Designing a nanobody against the calcium binding protein CcbP

The target is the calcium binding protein CcbP: MPRRVREDPAREDRILFEIVVDAYNETERAMSWYYYLQDKLKLPFTAKCRLPRAASPTTTHLEVVVLAMAPEDECMSEVHVIAKAGRSKLTVPLEQLECLSEDSESRQAVSDWHYWRARGYMY

The starting nanobody, numbered sequentially rather than by an antibody scheme, is: EVQLQASGGGLVQAGGSLRLSCAASRSIASMRSMGWYRQAPGKQRELVASIKLFGTIDYPDSVKGRFAISRDNAENTVYLQMNSLKPEDTAVYYCNTRRFGSSDFWGQGTQVTVSS

Modelled complex:
């Protein structure tokens, strides 16, 4: 188990009372996160994608452009986005992305998702 | 960034009906909730009806059984059907939307006056 981040009361309140407040099961919690992110993310935005395994000794991250949320049915275990790396489009877990957007609401929304995942919370 | 336009208010006799409409400038299909509130002179704004994304509908006891909220996602419009109106229902009615992780957006009010 990766080390959990410390609890952040302001972020806990936002999640509890503004994101998952109306959800009663795993599917509804997943959809709540989906629509929160879909609404808050100003698309497209640039991000750094951690490679699942090193593709080259000289490269630690891949710069991508996030184009869209992945379809809802691909987000029921964790949030995925559709990103462009050069000419290729790929579906990437949002957890693997460092958001480089200048939009503060976009940065906060990605940070909220990273916090949820880092805390080990389940849908 | 969401504009809401409420309409359908007016003068009606007690026992009558009115239907309020609230048109949104954006898709309502993914809104966390849509709702109607009312405020009479000298009183606090109070919830009249809400409909949430996952289908939960809430009414206060004062209107339950008489009012019905519904939405039409294709027209981005939320409705409030008000039946068996009483003079106590006289108020300015406001529609509202709540997005996930956001503050509320409010429409302009529409006056409902129920004469005895």
């Amino acid at each position: 188990m990766p080390r959990r981040v410390r609890e952040d009361p302001a972020r806990e309140d936002r999640i509890l009372f503004e994101i998952v407040v109306d959800a009663y099961n795993e599917t509804e919690r997943a959809m709540s996160w989906y629509y929160y992110l879909q609404d808050k993310l100003k698309l497209p935005f640039t991000a750094k994608c951690r490679l699942p395994r090193a593709a080259s000794p000289t490269t630690t991250h891949l710069e991508v452009v996030v184009l869209a949320m992945a379809p809802e049915d691909e987000c029921m275990s964790e949030v995925h986005v559709i990103a462009k790396a050069g000419r290729s489009k790929l579906t990437v877990p949002l957890e693997q992305l460092e958001c480089l957007s200048e939009d503060s609401e976009s940065r906060q929304a990605v940070s909220d998702w990273h916090y949820w995942r880092a805390r080990g919370y389940m849908y | 960034e969401v504009q809401l336009q409420a309409s359908g208010g007016g003068l009606v006799q007690a026992g009558g009906s009115l239907r309020l409409s609230c048109a949104a400038s954006r898709s309502i299909a993914s809104m966390r909730s849509m709702g109607w509130y009312r405020q009479a002179p000298g009183k606090q704004r109070e919830l009249v009806a809400s409909i949430k994304l996952f289908g939960t509908i809430d009414y206060p006891d004062s209107v339950k059984g008489r009012f019905a909220i519904s939405r039409d996602n294709a027209e981005n419009t939320v409705y409030l059907q008000m039946n068996s109106l009483k003079p106590e229902d006289t108020a300015v009615y406001y529609c509202n939307t709540r997005r996930f992780g956001s503050s509320d957006f409010w429409g302009q009010g529409t006056q409902v006056t129920v004469s005895s």

The site is a largely helical patch where the target's acidic E18, D22, E28 and D39 lie among I19, V21, M31, Y35 and Y36. All structures and binding outcomes here are computed by a model, not measured. Each mutant is built on the running best and compared with it, and every change is in the nanobody.

What does S30I do in CDR1? Predicted affinity increases. Serine touches only the target's Y35, while isoleucine also reaches Q38 and D39, so the larger nonpolar side chain probably covers more of this helix. S30I enters the running best.

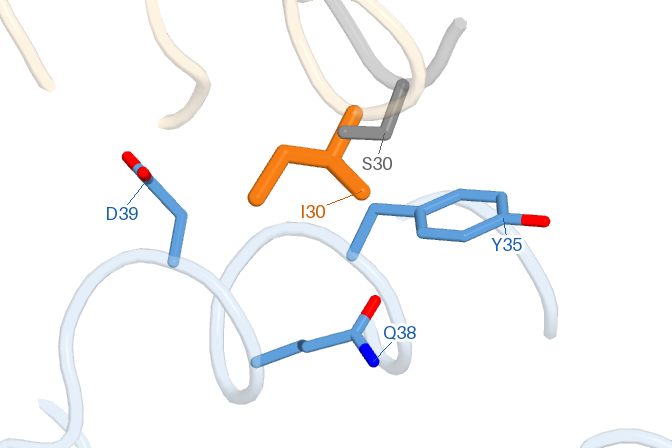
S30I beside the target's Y35, Q38 and D39, with the old side chain gray, the new one orange and target residues blue. Dashes in these pictures mark polar contacts in a single prediction; the text goes by what most predictions agree on, which may be fewer bonds.

How does R99M+S103T fare in CDR3? It is a far poorer predicted binder, with no reliable placement on the target. R99 forms a salt bridge with the target's D39, although it also sits near the like-charged K40, and S103 has no steady contact. Methionine cannot form that bridge, but this pair does not show which change matters.

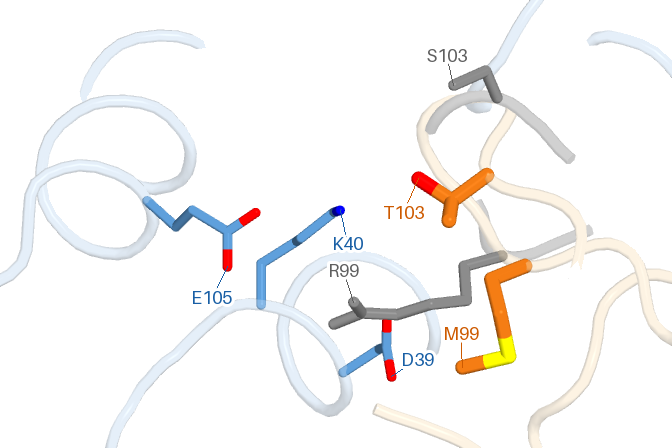
R99M+S103T with the target's D39, K40 and E105.

What follows from R26N+F100L? Predicted affinity decreases sharply, and the model finds no convincing complex. R26 in CDR1 makes a salt bridge and a backbone hydrogen bond with the target's D39, while F100 in CDR3 rests against I19, S32, Y35 and Y36. Either the lost charge or the lost aromatic ring could be responsible.

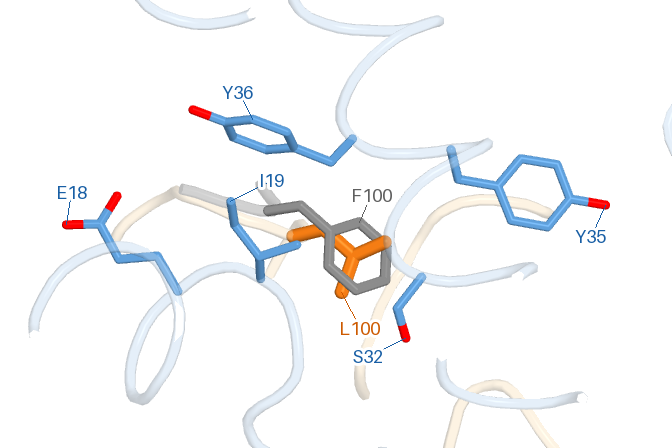
F100L among the target's E18, I19, S32, Y35 and Y36.

What is the effect of I30T+F100I+G101Y+S102P? The calculation strongly disfavors it and settles on no pose. The changes shrink the side chain against the target's Y35, remove the F100 ring and alter a CDR3 stretch that hydrogen bonds to E18 and K40. Proline lacks a backbone NH and tyrosine is far bulkier than glycine, so the loop may no longer fit.

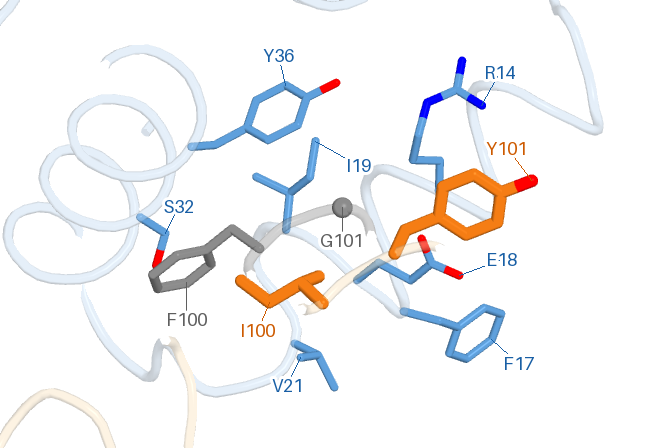
F100I+G101Y overlaid on the earlier pose, near the target's E18, I19, S32 and Y36.

How does A29K+S102G compare? It is a better predicted binder. A29 in CDR1 has no steady partner, whereas lysine reaches the target's E72 and forms a salt bridge. G102 gives up serine's hydrogen bonds to E18 and K40 and only grazes E18. The new charge pair is a plausible source of the gain, though it is not isolated here. Both changes are carried forward.

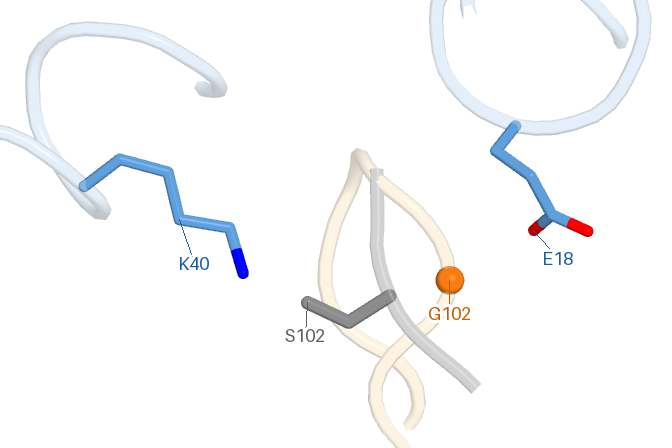
S102G beside the target's E18 and K40.

What happens with R99L+F100Y? The pair is predicted to be very damaging. Leucine loses the salt bridge to the target's D39 and hardly reaches that residue, while tyrosine keeps the same neighbors as phenylalanine. The missing bridge or a hydroxyl in a largely nonpolar pocket might be costly, and the contacts cannot decide between them.

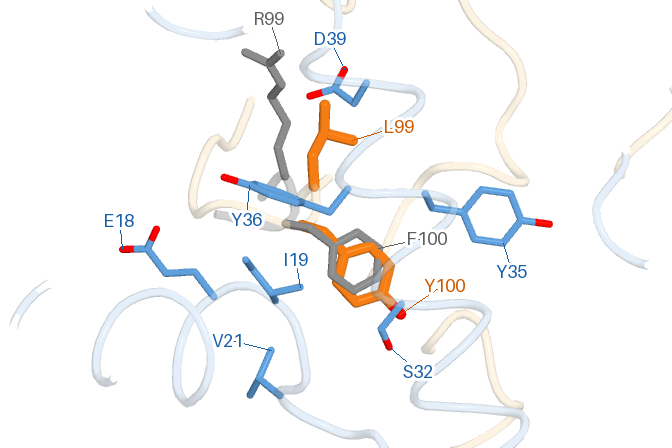
R99L+F100Y with the target's I19, S32, Y35, Y36 and D39.

What does S103T do alone? It is predicted to be tolerated, with essentially no change. Serine only brushes the target's K40 and threonine has no steady contact, so little seems to be at stake. The running best keeps serine.

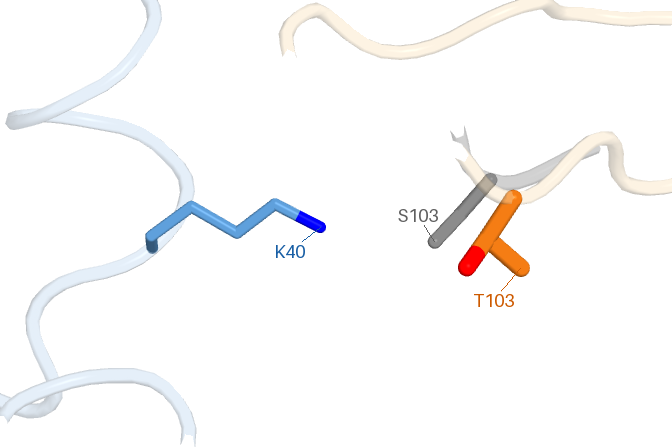
S103T near the target's K40.

Where does R32H+F54K lead? Predicted affinity decreases steeply, and no dependable pose emerges. R32 in CDR1 lies against the target's V21 and forms a salt bridge with D22, and F54 in CDR2 covers A23, E28 and M31. Histidine is shorter than arginine and mostly neutral, and lysine lacks a flat nonpolar face, so both could weaken the fit.

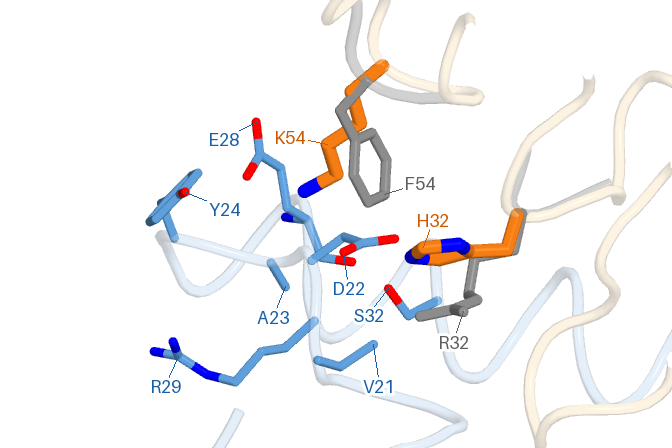
R32H+F54K overlaid on the earlier pose, near the target's V21, D22, A23 and E28.

How is K52R+F100I judged? It is strongly disfavored, and its position on the target is uncertain. Arginine could in principle keep the salt bridge from CDR2 to the target's D22, whereas isoleucine cannot mimic a ring beside Y35 and Y36. That makes F100I the likelier cause, without proving it.

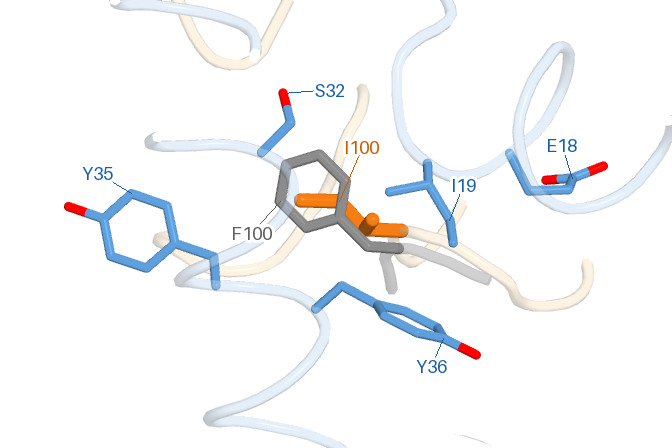
F100I among the target's E18, I19, S32, Y35 and Y36.

What comes of I30S+L53A+D58N+R99M? Predicted affinity increases. Position 30 returns to serine and still touches the target's Y35, A53 loses leucine's contact with Y35, and position 58 has no steady contact before or after. M99 lies against D39, giving up the salt bridge but also the close approach to K40.

Relief of that repulsion and removal of a negative charge facing an acidic target may help, but the mostly reduced contacts do not explain the gain. R99M also appears in the much poorer R99M+S103T, so its effect may depend on context. All four changes join the running best.

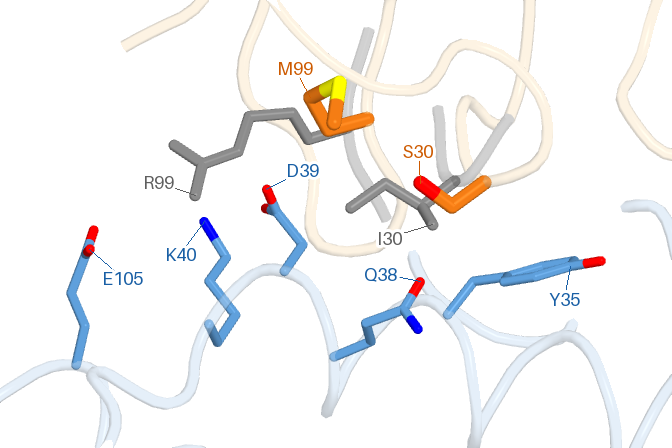
I30S+R99M with the target's Y35, Q38, D39 and K40.

What does K29Y do? It makes a much poorer predicted binder. Tyrosine touches the target's M31 but gives up the salt bridge to E72. Elsewhere, the nanobody's R32 and R98 lose their salt bridges to E18, and the CDR3 backbone gains hydrogen bonds to D39 and K40. This suggests that K29 helps hold the whole nanobody in position.

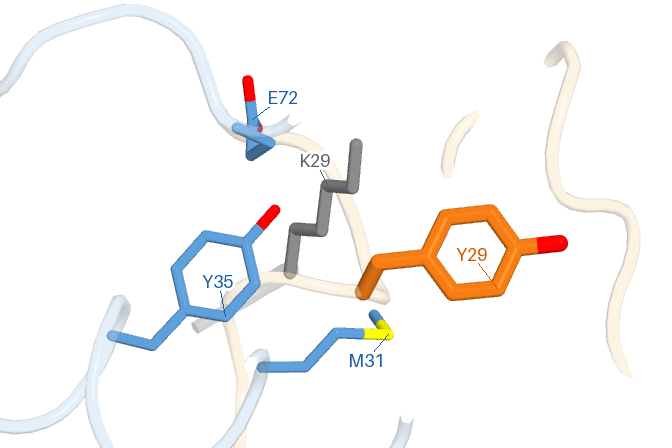
K29Y with the target's M31, Y35 and E72.

How does G102F fare? The calculation disfavors it by a wide margin. Phenylalanine presses against the target's E18, which glycine only grazes, but the nanobody's R98 loses its salt bridge to E18 and M99 loses contact with D39. The ring probably displaces the loop, costing more than its new contact returns.

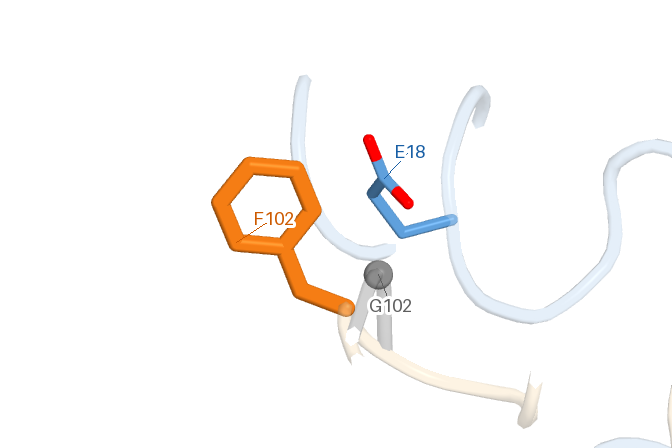
G102F beside the target's E18.

What is the result of G101R? Predicted affinity decreases greatly, leaving no trustworthy pose. G101 makes a backbone-to-backbone hydrogen bond with the target's E18. Although arginine might seem suited to an acidic surface, this close approach probably needs glycine's small size or flexibility.

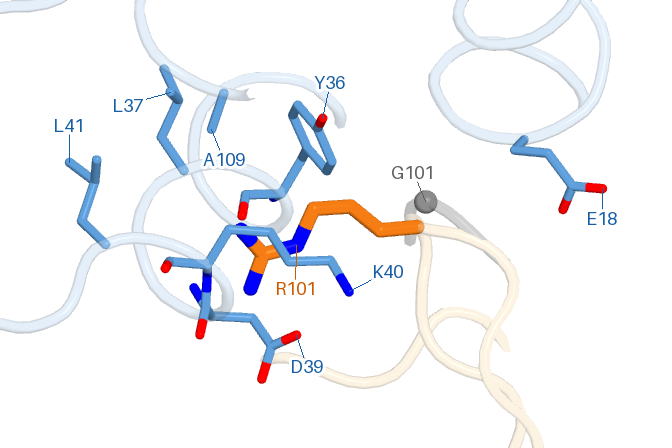
G101R overlaid on the earlier pose, near the target's E18, Y36, D39 and K40.

What happens with F54Y+R98N+F100H+G102Y? The combination is predicted to be very damaging and yields no credible complex. It removes the R98 salt bridge to the target's E18, makes both interface phenylalanines more polar and puts a ring at 102. That last change resembles G102F, but the loss cannot be assigned to any one position.

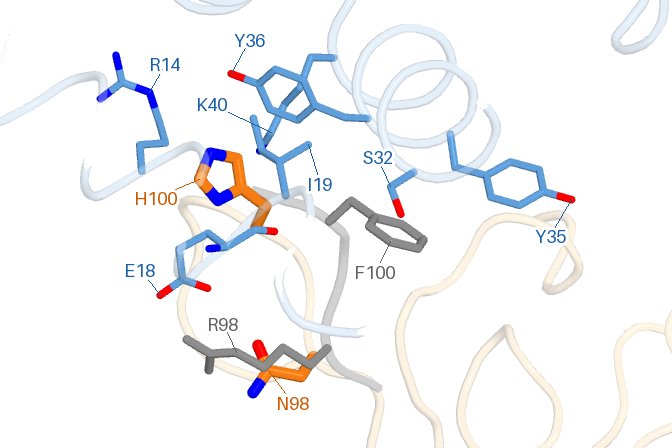
R98N+F100H overlaid on the earlier pose, near the target's E18, I19, Y35 and Y36.

How does K52R+I57T+M99L+D104E compare? It is a poorer predicted binder. R52 keeps the salt bridge to the target's D22, L99 still touches D39, and positions 57 and 104 have no steady contacts. However, the nanobody's R32 and R98 both lose their salt bridges to E18, with R32 bonding to its backbone instead. Conservative changes can apparently disturb charge pairs elsewhere.

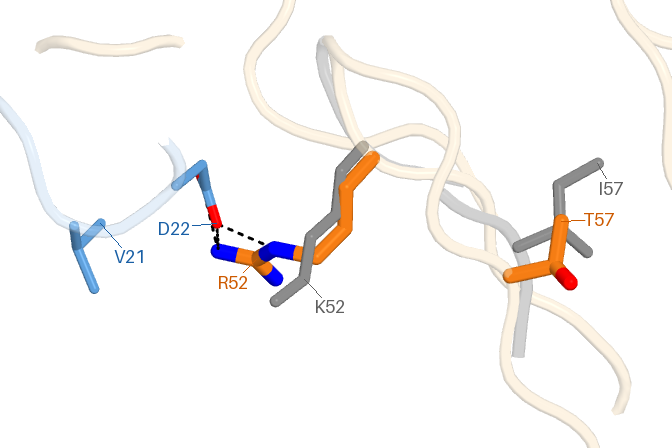
K52R+I57T with the target's V21 and D22.

What follows from S30T+R32W+R98L+S103T? The calculation strongly disfavors it and cannot place it with confidence. The threonines are modest changes beside the target's Y35 and K40. Tryptophan and leucine, however, remove the arginines that pair with E18 and, in the case of R32, with D22. Those lost charges are the likeliest explanation.

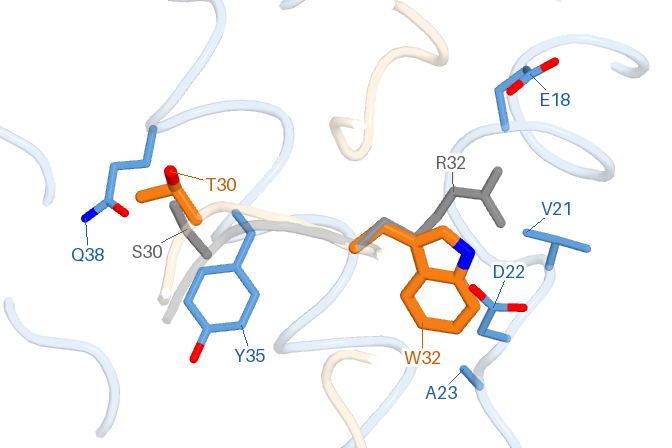
S30T+R32W overlaid on the earlier pose, near the target's E18, V21, D22 and Y35.

The best design overall carries A29K+L53A+D58N+R99M+S102G and is a far better predicted binder than the start, with a confidently modelled interface.

Its sequence is: EVQLQASGGGLVQAGGSLRLSCAASRSIKSMRSMGWYRQAPGKQRELVASIKAFGTINYPDSVKGRFAISRDNAENTVYLQMNSLKPEDTAVYYCNTRMFGGSDFWGQGTQVTVSS

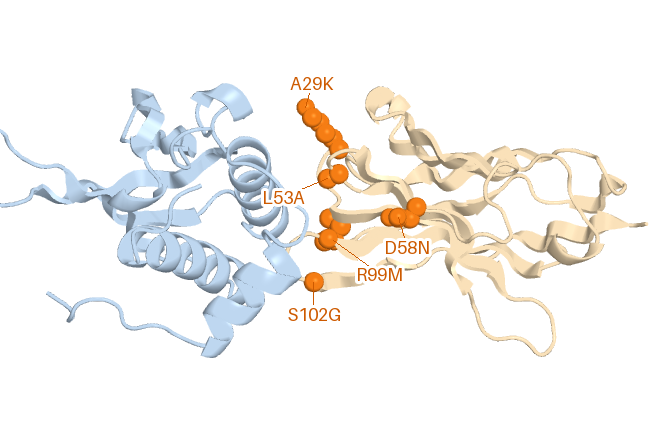
The final complex, with the target pale blue, the nanobody pale orange and side chains that differ from the start as orange spheres.

The predictions favor a binder that surrounds an aromatic center with positive charges. The nanobody's F100 sits against the target's I19, S32, Y35 and Y36, and F54 covers A23, E28 and M31. Every mutant replacing either ring is disfavored, though neither is changed alone. Around them, the nanobody's R26 pairs with D39, K29 with E72, R32 with E18 and D22, K52 with D22, and R98 with E18.

Position 30 can be serine or isoleucine, depending on context, methionine can serve at 99, and 103 tolerates threonine. The calculations favor glycine at 101 and a small residue at 102, where CDR3 runs close to the target's E18. They argue against bulk at either position, against trading the K29 charge for a ring, and against changes that add a local contact while breaking the salt bridges to E18.